# Mutating a minibinder against Photobacterium amidophosphoribosyltransferase

The target was amidophosphoribosyltransferase from Photobacterium, possibly just one domain of it.

Target sequence: MMPKNITAWLSRTSRKLLFRHCSLCQLPLEPNDDYWCKHCLNHFPSSPYCHRCGTSTFQNVEYCGLCLAEPPPWHRLYRLGEYQPPLQQLISQYKFGKKFWLAKPLARQLAKQIAEPAPLLLPVPLHRRRYWQRGFNQSHYLALVLAKELGSDVNHHVLKRRRHTPAQKALTKQQRKSNLANAFSIQNIALPEHVAIVDDVVTTGTTVSLLTQLLLRKGVKKVDIIAVCHTEKPM

Starting minibinder: MNEQLRRAALEILIEMFEFIRETDEPEKYAPRVENAFSYMADDFFDEEDIEEIREILERFASGGLDADEVISLLRRML

All structures and binding outcomes here are model predictions, and experiments might show something different.

## Contacts from helices 1 and 2

The first step was E11Y, in the binder's helix 1, where the glutamate packed against the target's H156 and hydrogen-bonded to H157. The variant looked like a far worse predicted binder than its parent, the best design so far, and was dropped. It had no reliable pose, so its contacts are unknown. A carboxylate is a good partner for histidine, and a bulky, neutral ring probably could not stand in for it.

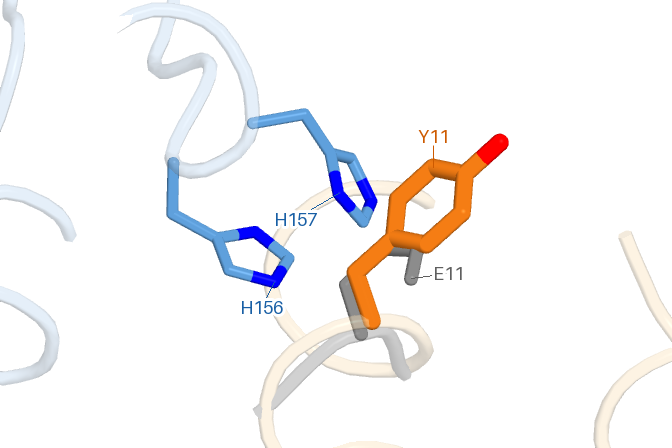
E11Y laid onto the parent's pose near target H156 and H157, with the old side chain in gray, the new one in orange and target residues in blue. In every panel, a dashed line is a polar contact in that particular model; the text goes by what most predictions agree on, which may be fewer bonds.

Step 2 made Y39H in helix 2, replacing a tyrosine that lay against the target's R15, F100 and W101. In the predictions, the mutation appeared to boost binding, and this variant became the parent. H39 kept F100 and W101, gave up R15, and hydrogen-bonded through its backbone to target Y141. Binder N35 also gained a hydrogen bond to the backbone of target K98. The smaller ring may have let the helix settle more snugly against the aromatic patch.

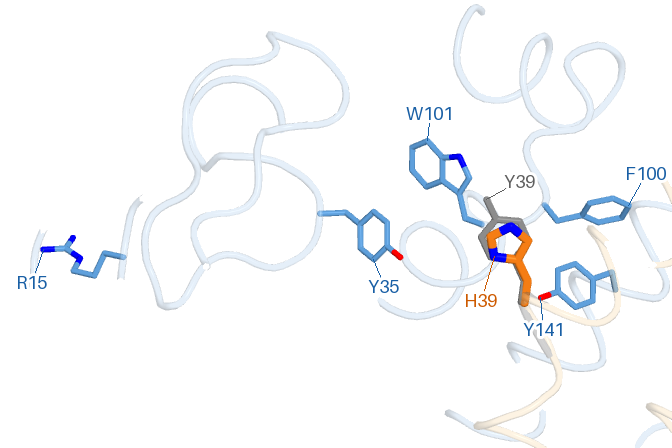
Y39H with target R15, Y35, F100, W101 and Y141.

In step 3, Q4N shortened a helix 1 glutamine that rested on the target's D153. Relative to the parent, it seemed to favor complex formation in the model, and it was carried forward. N4 still packed on D153 and now hydrogen-bonded to it too, although binder E15 lost its packing on target Y131. The shorter side chain probably held its amide at a better distance from the carboxylate.

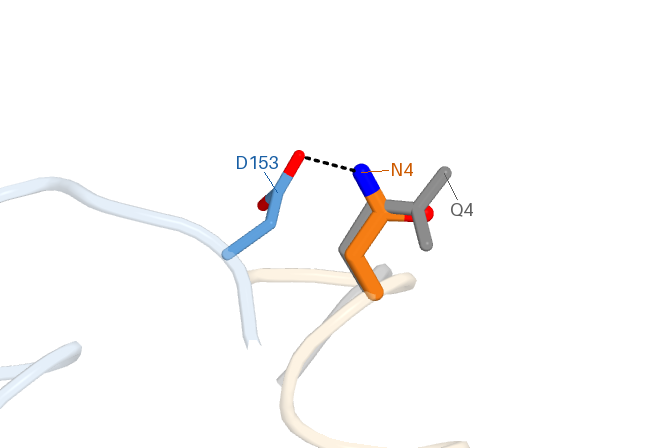
Q4N beside target D153.

Step 4 tried E11Y on the updated parent, whose glutamate still packed on target H156 and bonded to H157. The variant's predicted affinity was far lower than the parent's, and it was discarded. Once again no trustworthy pose emerged, suggesting that the mutations at binder positions 4 and 39 had not made this polar contact dispensable.

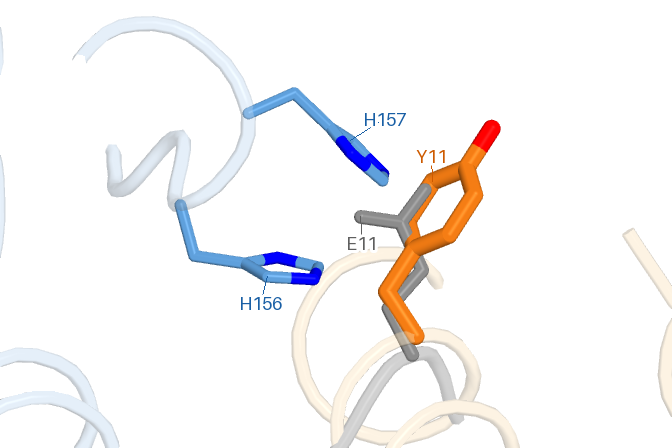
E11Y overlaid on the parent's pose, next to target H156 and H157.

## Around the target's L144, K148 and F100

Step 5, F44I, replaced a helix 2 phenylalanine that packed on the target's L144 and K148. The variant looked like a much weaker binder in the model, so the parent stayed. Its placement on the target was too uncertain to read. Isoleucine is also hydrophobic, but it is shorter and branches near the backbone, so it may not have covered the same surface as the flat ring.

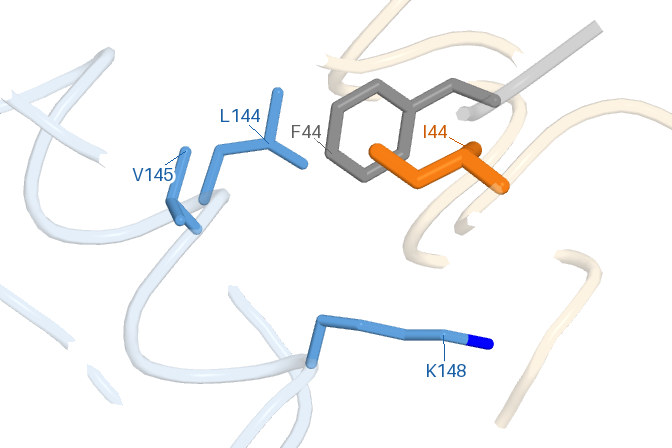
F44I with target L144, V145 and K148.

Step 6 introduced L5P in helix 1, where the leucine lay across the target's L144, A147 and K148. Computationally, this appeared to compromise binding severely, and it was not kept. The model could not place the variant with confidence. Proline lacks a backbone NH and restricts the chain, so it may have distorted the start of the helix while also shortening the side chain's reach.

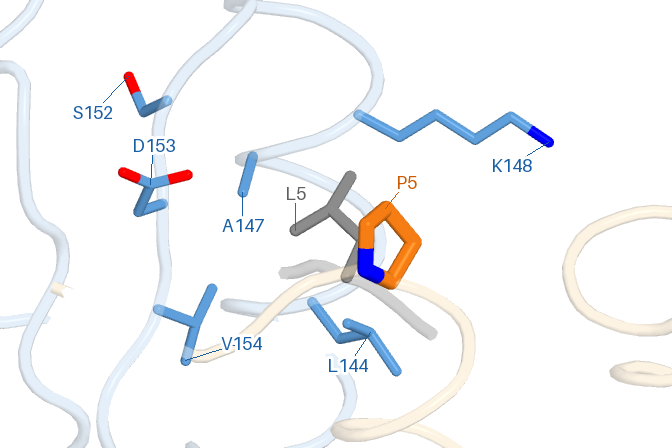
L5P with target L144, A147, K148, S152, D153 and V154.

Step 7 was A36L, at a helix 2 alanine that touched the target's F100. Compared with the parent, the mutation seemed to favor the modelled complex, and the variant took over as parent. L36 reached both F100 and Y141, and binder R32 picked up packing on F100. Alanine had probably left room beside these aromatic rings that leucine could fill.

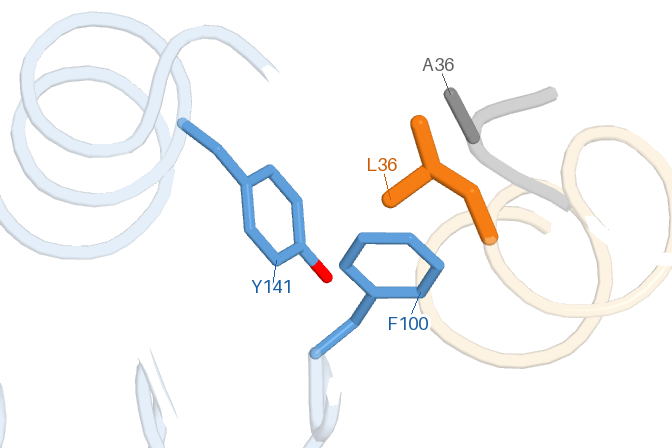
A36L with target F100 and Y141.

Step 8 enlarged the same position with L36F, replacing the leucine that contacted target F100 and Y141. Computed affinity was much lower than the parent's, and leucine stayed. F36 touched Y141 but no longer F100, and binder M40 lost its own contact with Y141. The rigid ring was probably too bulky or wrongly shaped for the space. Together, the three residues tried here suggest a preference for intermediate size.

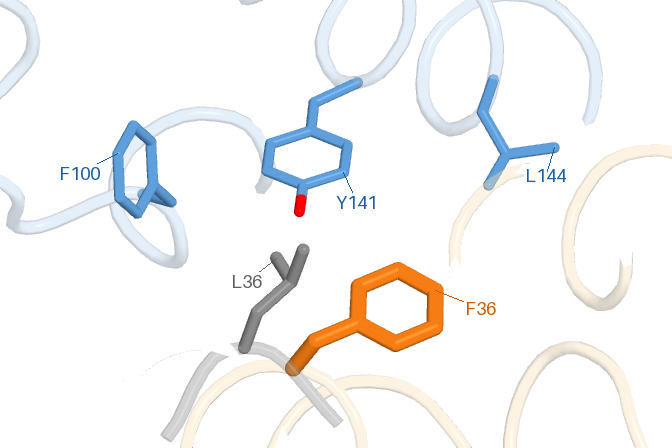
L36F with target F100, Y141 and L144.

In step 9, L5Q put a polar side chain in place of the leucine on target L144, A147 and K148. The variant looked like neither a better nor a worse predicted binder, and the parent was retained. Q5 kept that packing and added hydrogen bonds to the backbone of target A147 and S152. The pose shifted, however. Binder N4 traded its bond to D153 for one to the backbone of V154, and on target F100, binder H39 gained contact while R32 lost it. These changes may have cancelled out. Tolerance of glutamine also suggests that proline's problem was its shape or backbone effect.

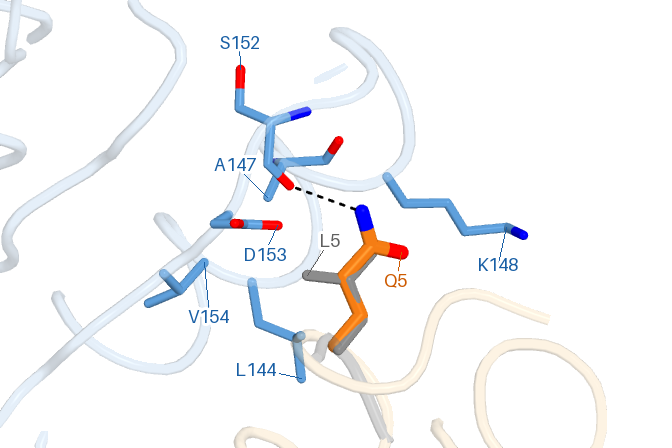
L5Q with target L144, A147, K148, S152, D153 and V154.

## Along helix 2

Step 10 made E34S, at a binder glutamate with no consistent target contact. In the model, it appeared to be neutral for binding and was not adopted. Serine found no steady partner either, so there was probably little to gain or lose.

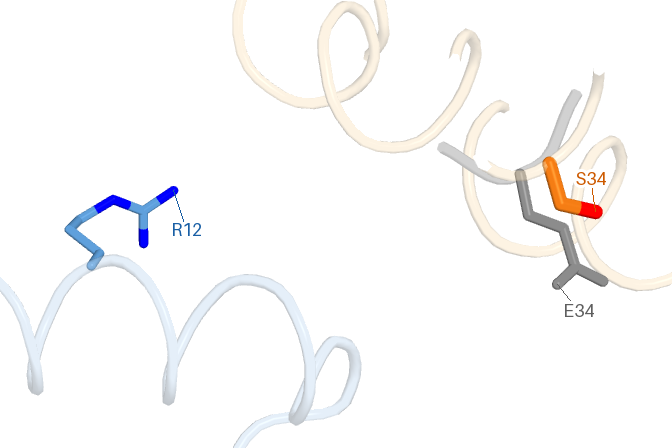
E34S near target R12.

Step 11 tried F44V, at the phenylalanine resting on target L144 and K148. Relative to the parent, it seemed to strongly disfavor complex formation in the predictions, and it was rejected. V44 retained L144 but fell short of K148. Binder D43 gained a salt bridge with that lysine, which evidently did not compensate. As with isoleucine, a small branched side chain seemed a poor substitute for the ring.

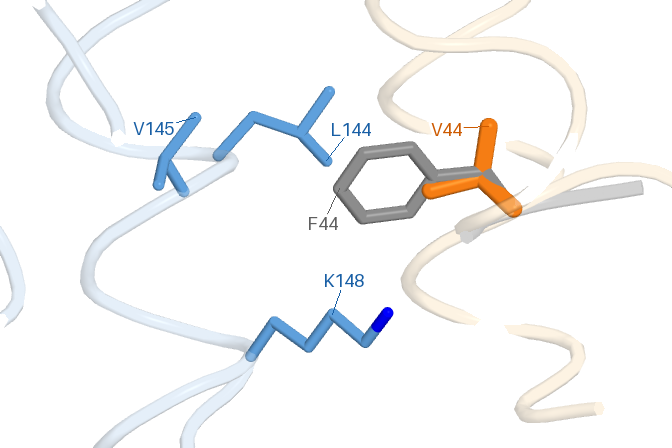
F44V with target L144, V145 and K148.

Step 12, N35V, changed a binder asparagine that packed on the target's F100. Predicted affinity was about the same as the parent's, so asparagine remained. Valine packed on F100 as well, which suggests that this contact needed only a modestly sized side chain, polar or not.

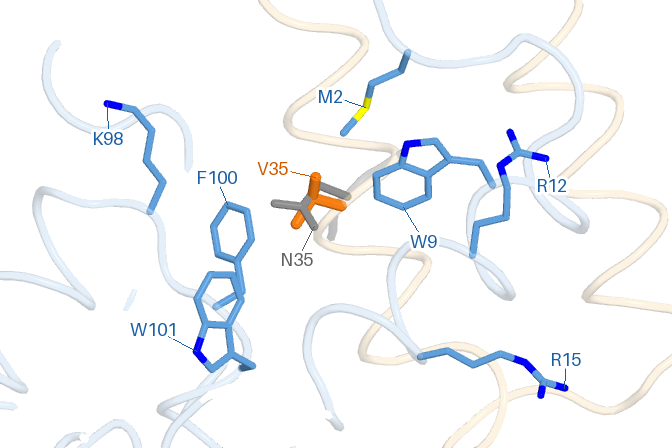
N35V with target M2, W9, R12, R15, K98, F100 and W101.

Step 13 was A41V, at a binder alanine that had no lasting contact with the target. The variant looked about as good a binder as the parent in the model, and it was set aside. V41 only grazed the target's R12, probably too lightly to matter.

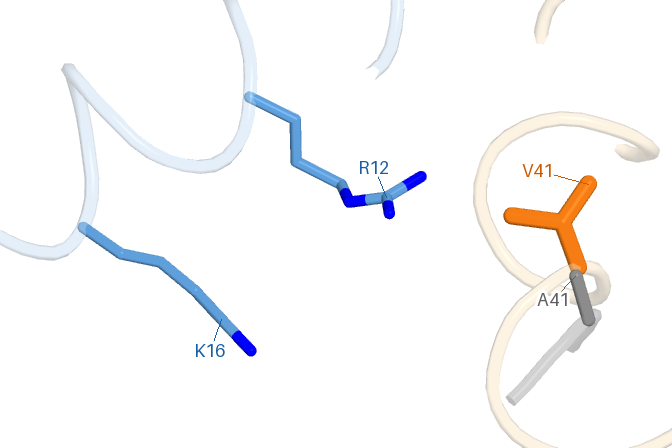
A41V near target R12 and K16.

## Helix 1 and the target's W132 and H140

In step 14, F19L replaced a binder phenylalanine that packed on the target's W132. By prediction, the mutation appeared to compromise binding, and it was dropped. L19 lay against Y131 and G135 instead of W132. Contact between the phenyl ring and the broad tryptophan ring was probably worth more than the packing that replaced it.

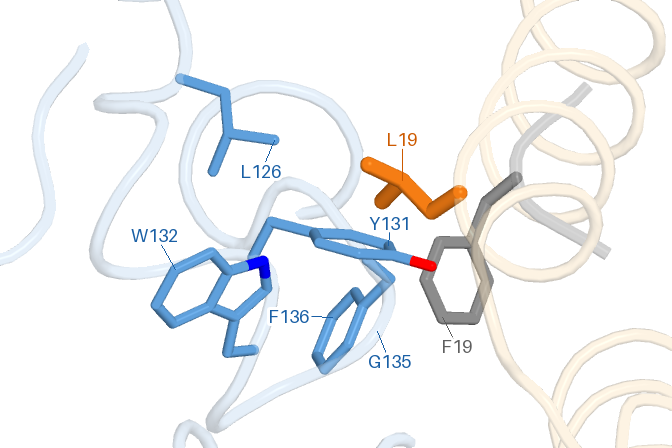
F19L with target L126, Y131, W132, G135 and F136.

Step 15 made A8S, at a binder alanine that only brushed the target's H140, L144 and V154. Relative to the parent, it seemed to favor formation of the computed complex, and the variant became the new parent. S8 hydrogen-bonded to H140. Elsewhere, binder M16 gained packing on target G135, L36 on F136 and H39 on F100, while R32 stopped packing on K98 and F100. The hydroxyl probably supplied a polar partner for the histidine with little added bulk, though the other adjustments may have contributed.

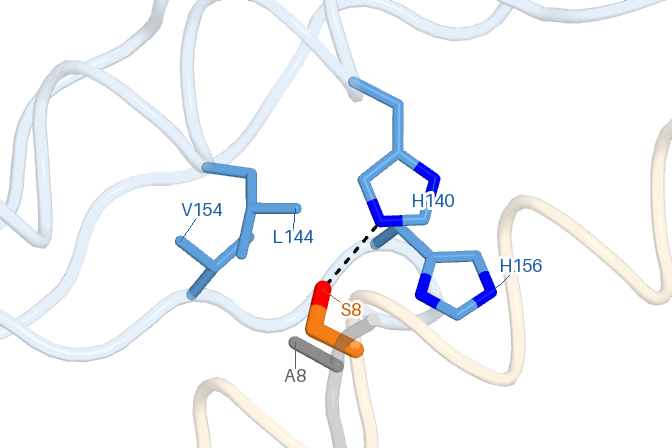
A8S with target H140, L144, V154 and H156.

Step 16, I12K, placed a charge where the binder's isoleucine packed on target H140, Y141 and L144. Modelled affinity fell far below the parent's, and isoleucine was kept. K12 packed on F136 and H140 and hydrogen-bonded to the backbone of N137, leaving Y141 and L144. Binder E15 lost its bond to H140, L5 moved from L144 toward D153 and V154, and N4 swapped its D153 bond for one to the V154 backbone. The lysine probably sought polar partners away from a hydrophobic patch, unsettling much of helix 1.

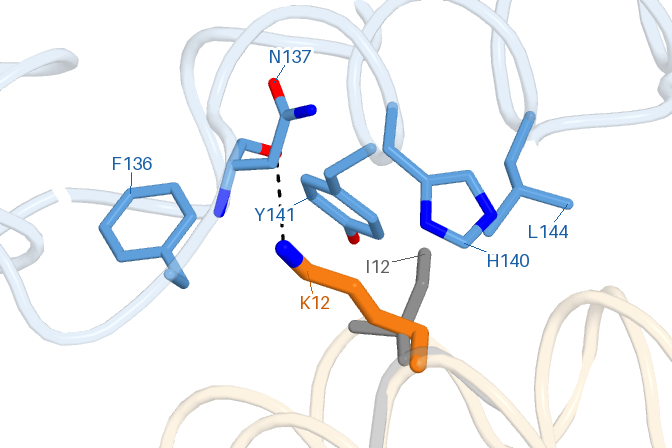
I12K with target F136, N137, H140, Y141 and L144.

## Contacts from helices 3 and 2

Step 17 tried R54Y in helix 3, where the arginine lay against the target's W9. The variant looked no stronger or weaker than the parent as a predicted binder, and it was not taken forward. Y54 packed on target N5, A8 and R12 and bonded through its backbone to N5. Binder D42 gained a salt bridge with target R12, and binder E15 and H39 gained packing on target Y131 and Y35, respectively. Meanwhile, binder I12 lost L144 and N35 lost F100. The new contacts may simply have offset the lost ones.

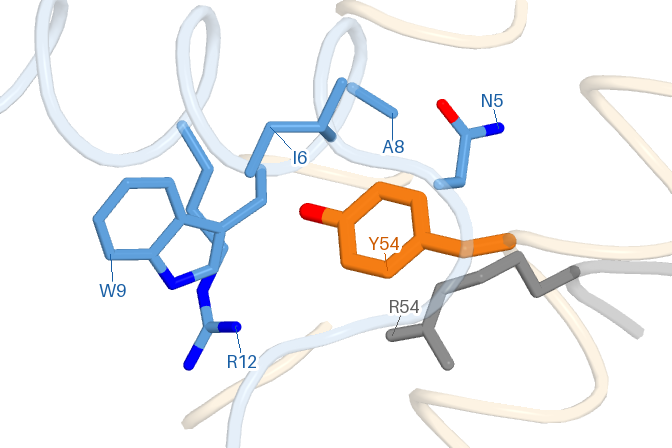
R54Y with target N5, I6, A8, W9 and R12.

Step 18 was F44L, at the helix 2 phenylalanine, which in this parent covered target L144, V145 and K148. In the predictions, it appeared to compromise binding heavily, and the parent stood. L44 held only L144. In helix 1, binder I12 lost L144, E15 lost its bond to H140, M16 moved from G135 to F136, and L5 gained D153 and V154. Leucine does not branch next to the backbone as isoleucine and valine do, so the shared problem was probably loss of the ring's breadth and reach.

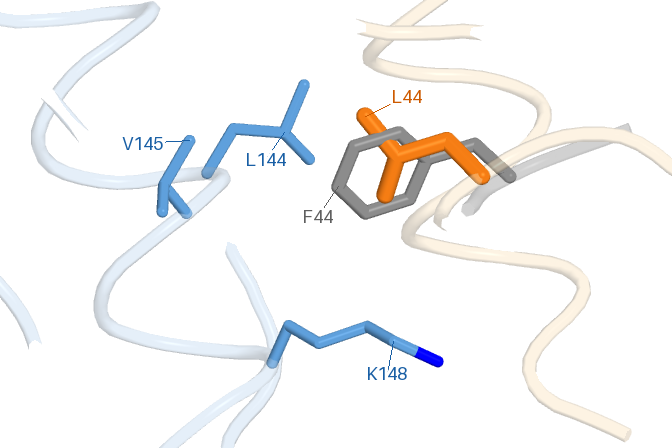
F44L with target L144, V145 and K148.

## What the target wants from a binder

The best design overall carried Q4N, A8S, A36L and Y39H. It was predicted to bind far better than the starting design, and its interface was modelled with confidence.

Final sequence: MNENLRRSALEILIEMFEFIRETDEPEKYAPRVENLFSHMADDFFDEEDIEEIREILERFASGGLDADEVISLLRRML

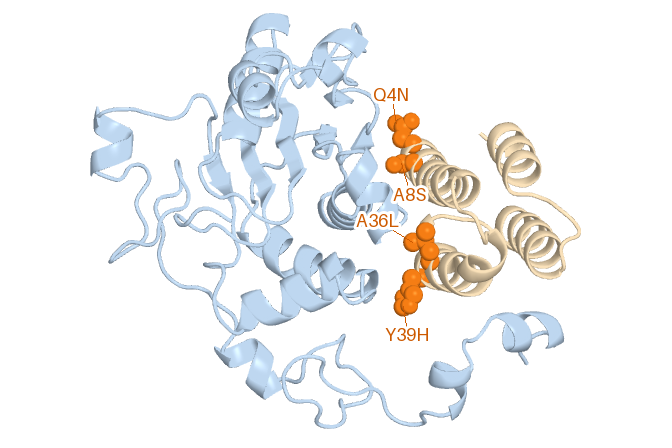
The whole final complex, with the target in pale blue, the binder in pale orange and side chains that differ from the start as orange spheres.

The predictions favor a binder with well-fitted hydrophobic side chains at the heart of the interface. That means phenylalanine at 44 over the target's L144, V145 and K148, isoleucine at 12 against H140, Y141 and L144, and leucine at 36 beside F100 and F136. They also favor phenylalanine at 19 on target W132, and histidine over tyrosine at 39 against F100 and W101.

Along helix 1, they favor well-placed polar groups: asparagine at 4 for the target's D153, serine at 8 for H140, and glutamate at 11 for H156 and H157. Binder E15 also bonded to H140, and D43 formed a salt bridge with target K104, but neither was mutated, so their importance is untested.

The predictions argue against replacing the binder's rings at 19 and 44 with smaller aliphatic residues, and against phenylalanine at 36, tyrosine at 11, lysine at 12 or proline at 5. Glutamine at 5 and the substitutions tried at 34, 35, 41 and 54 made little predicted difference, even when they added contacts.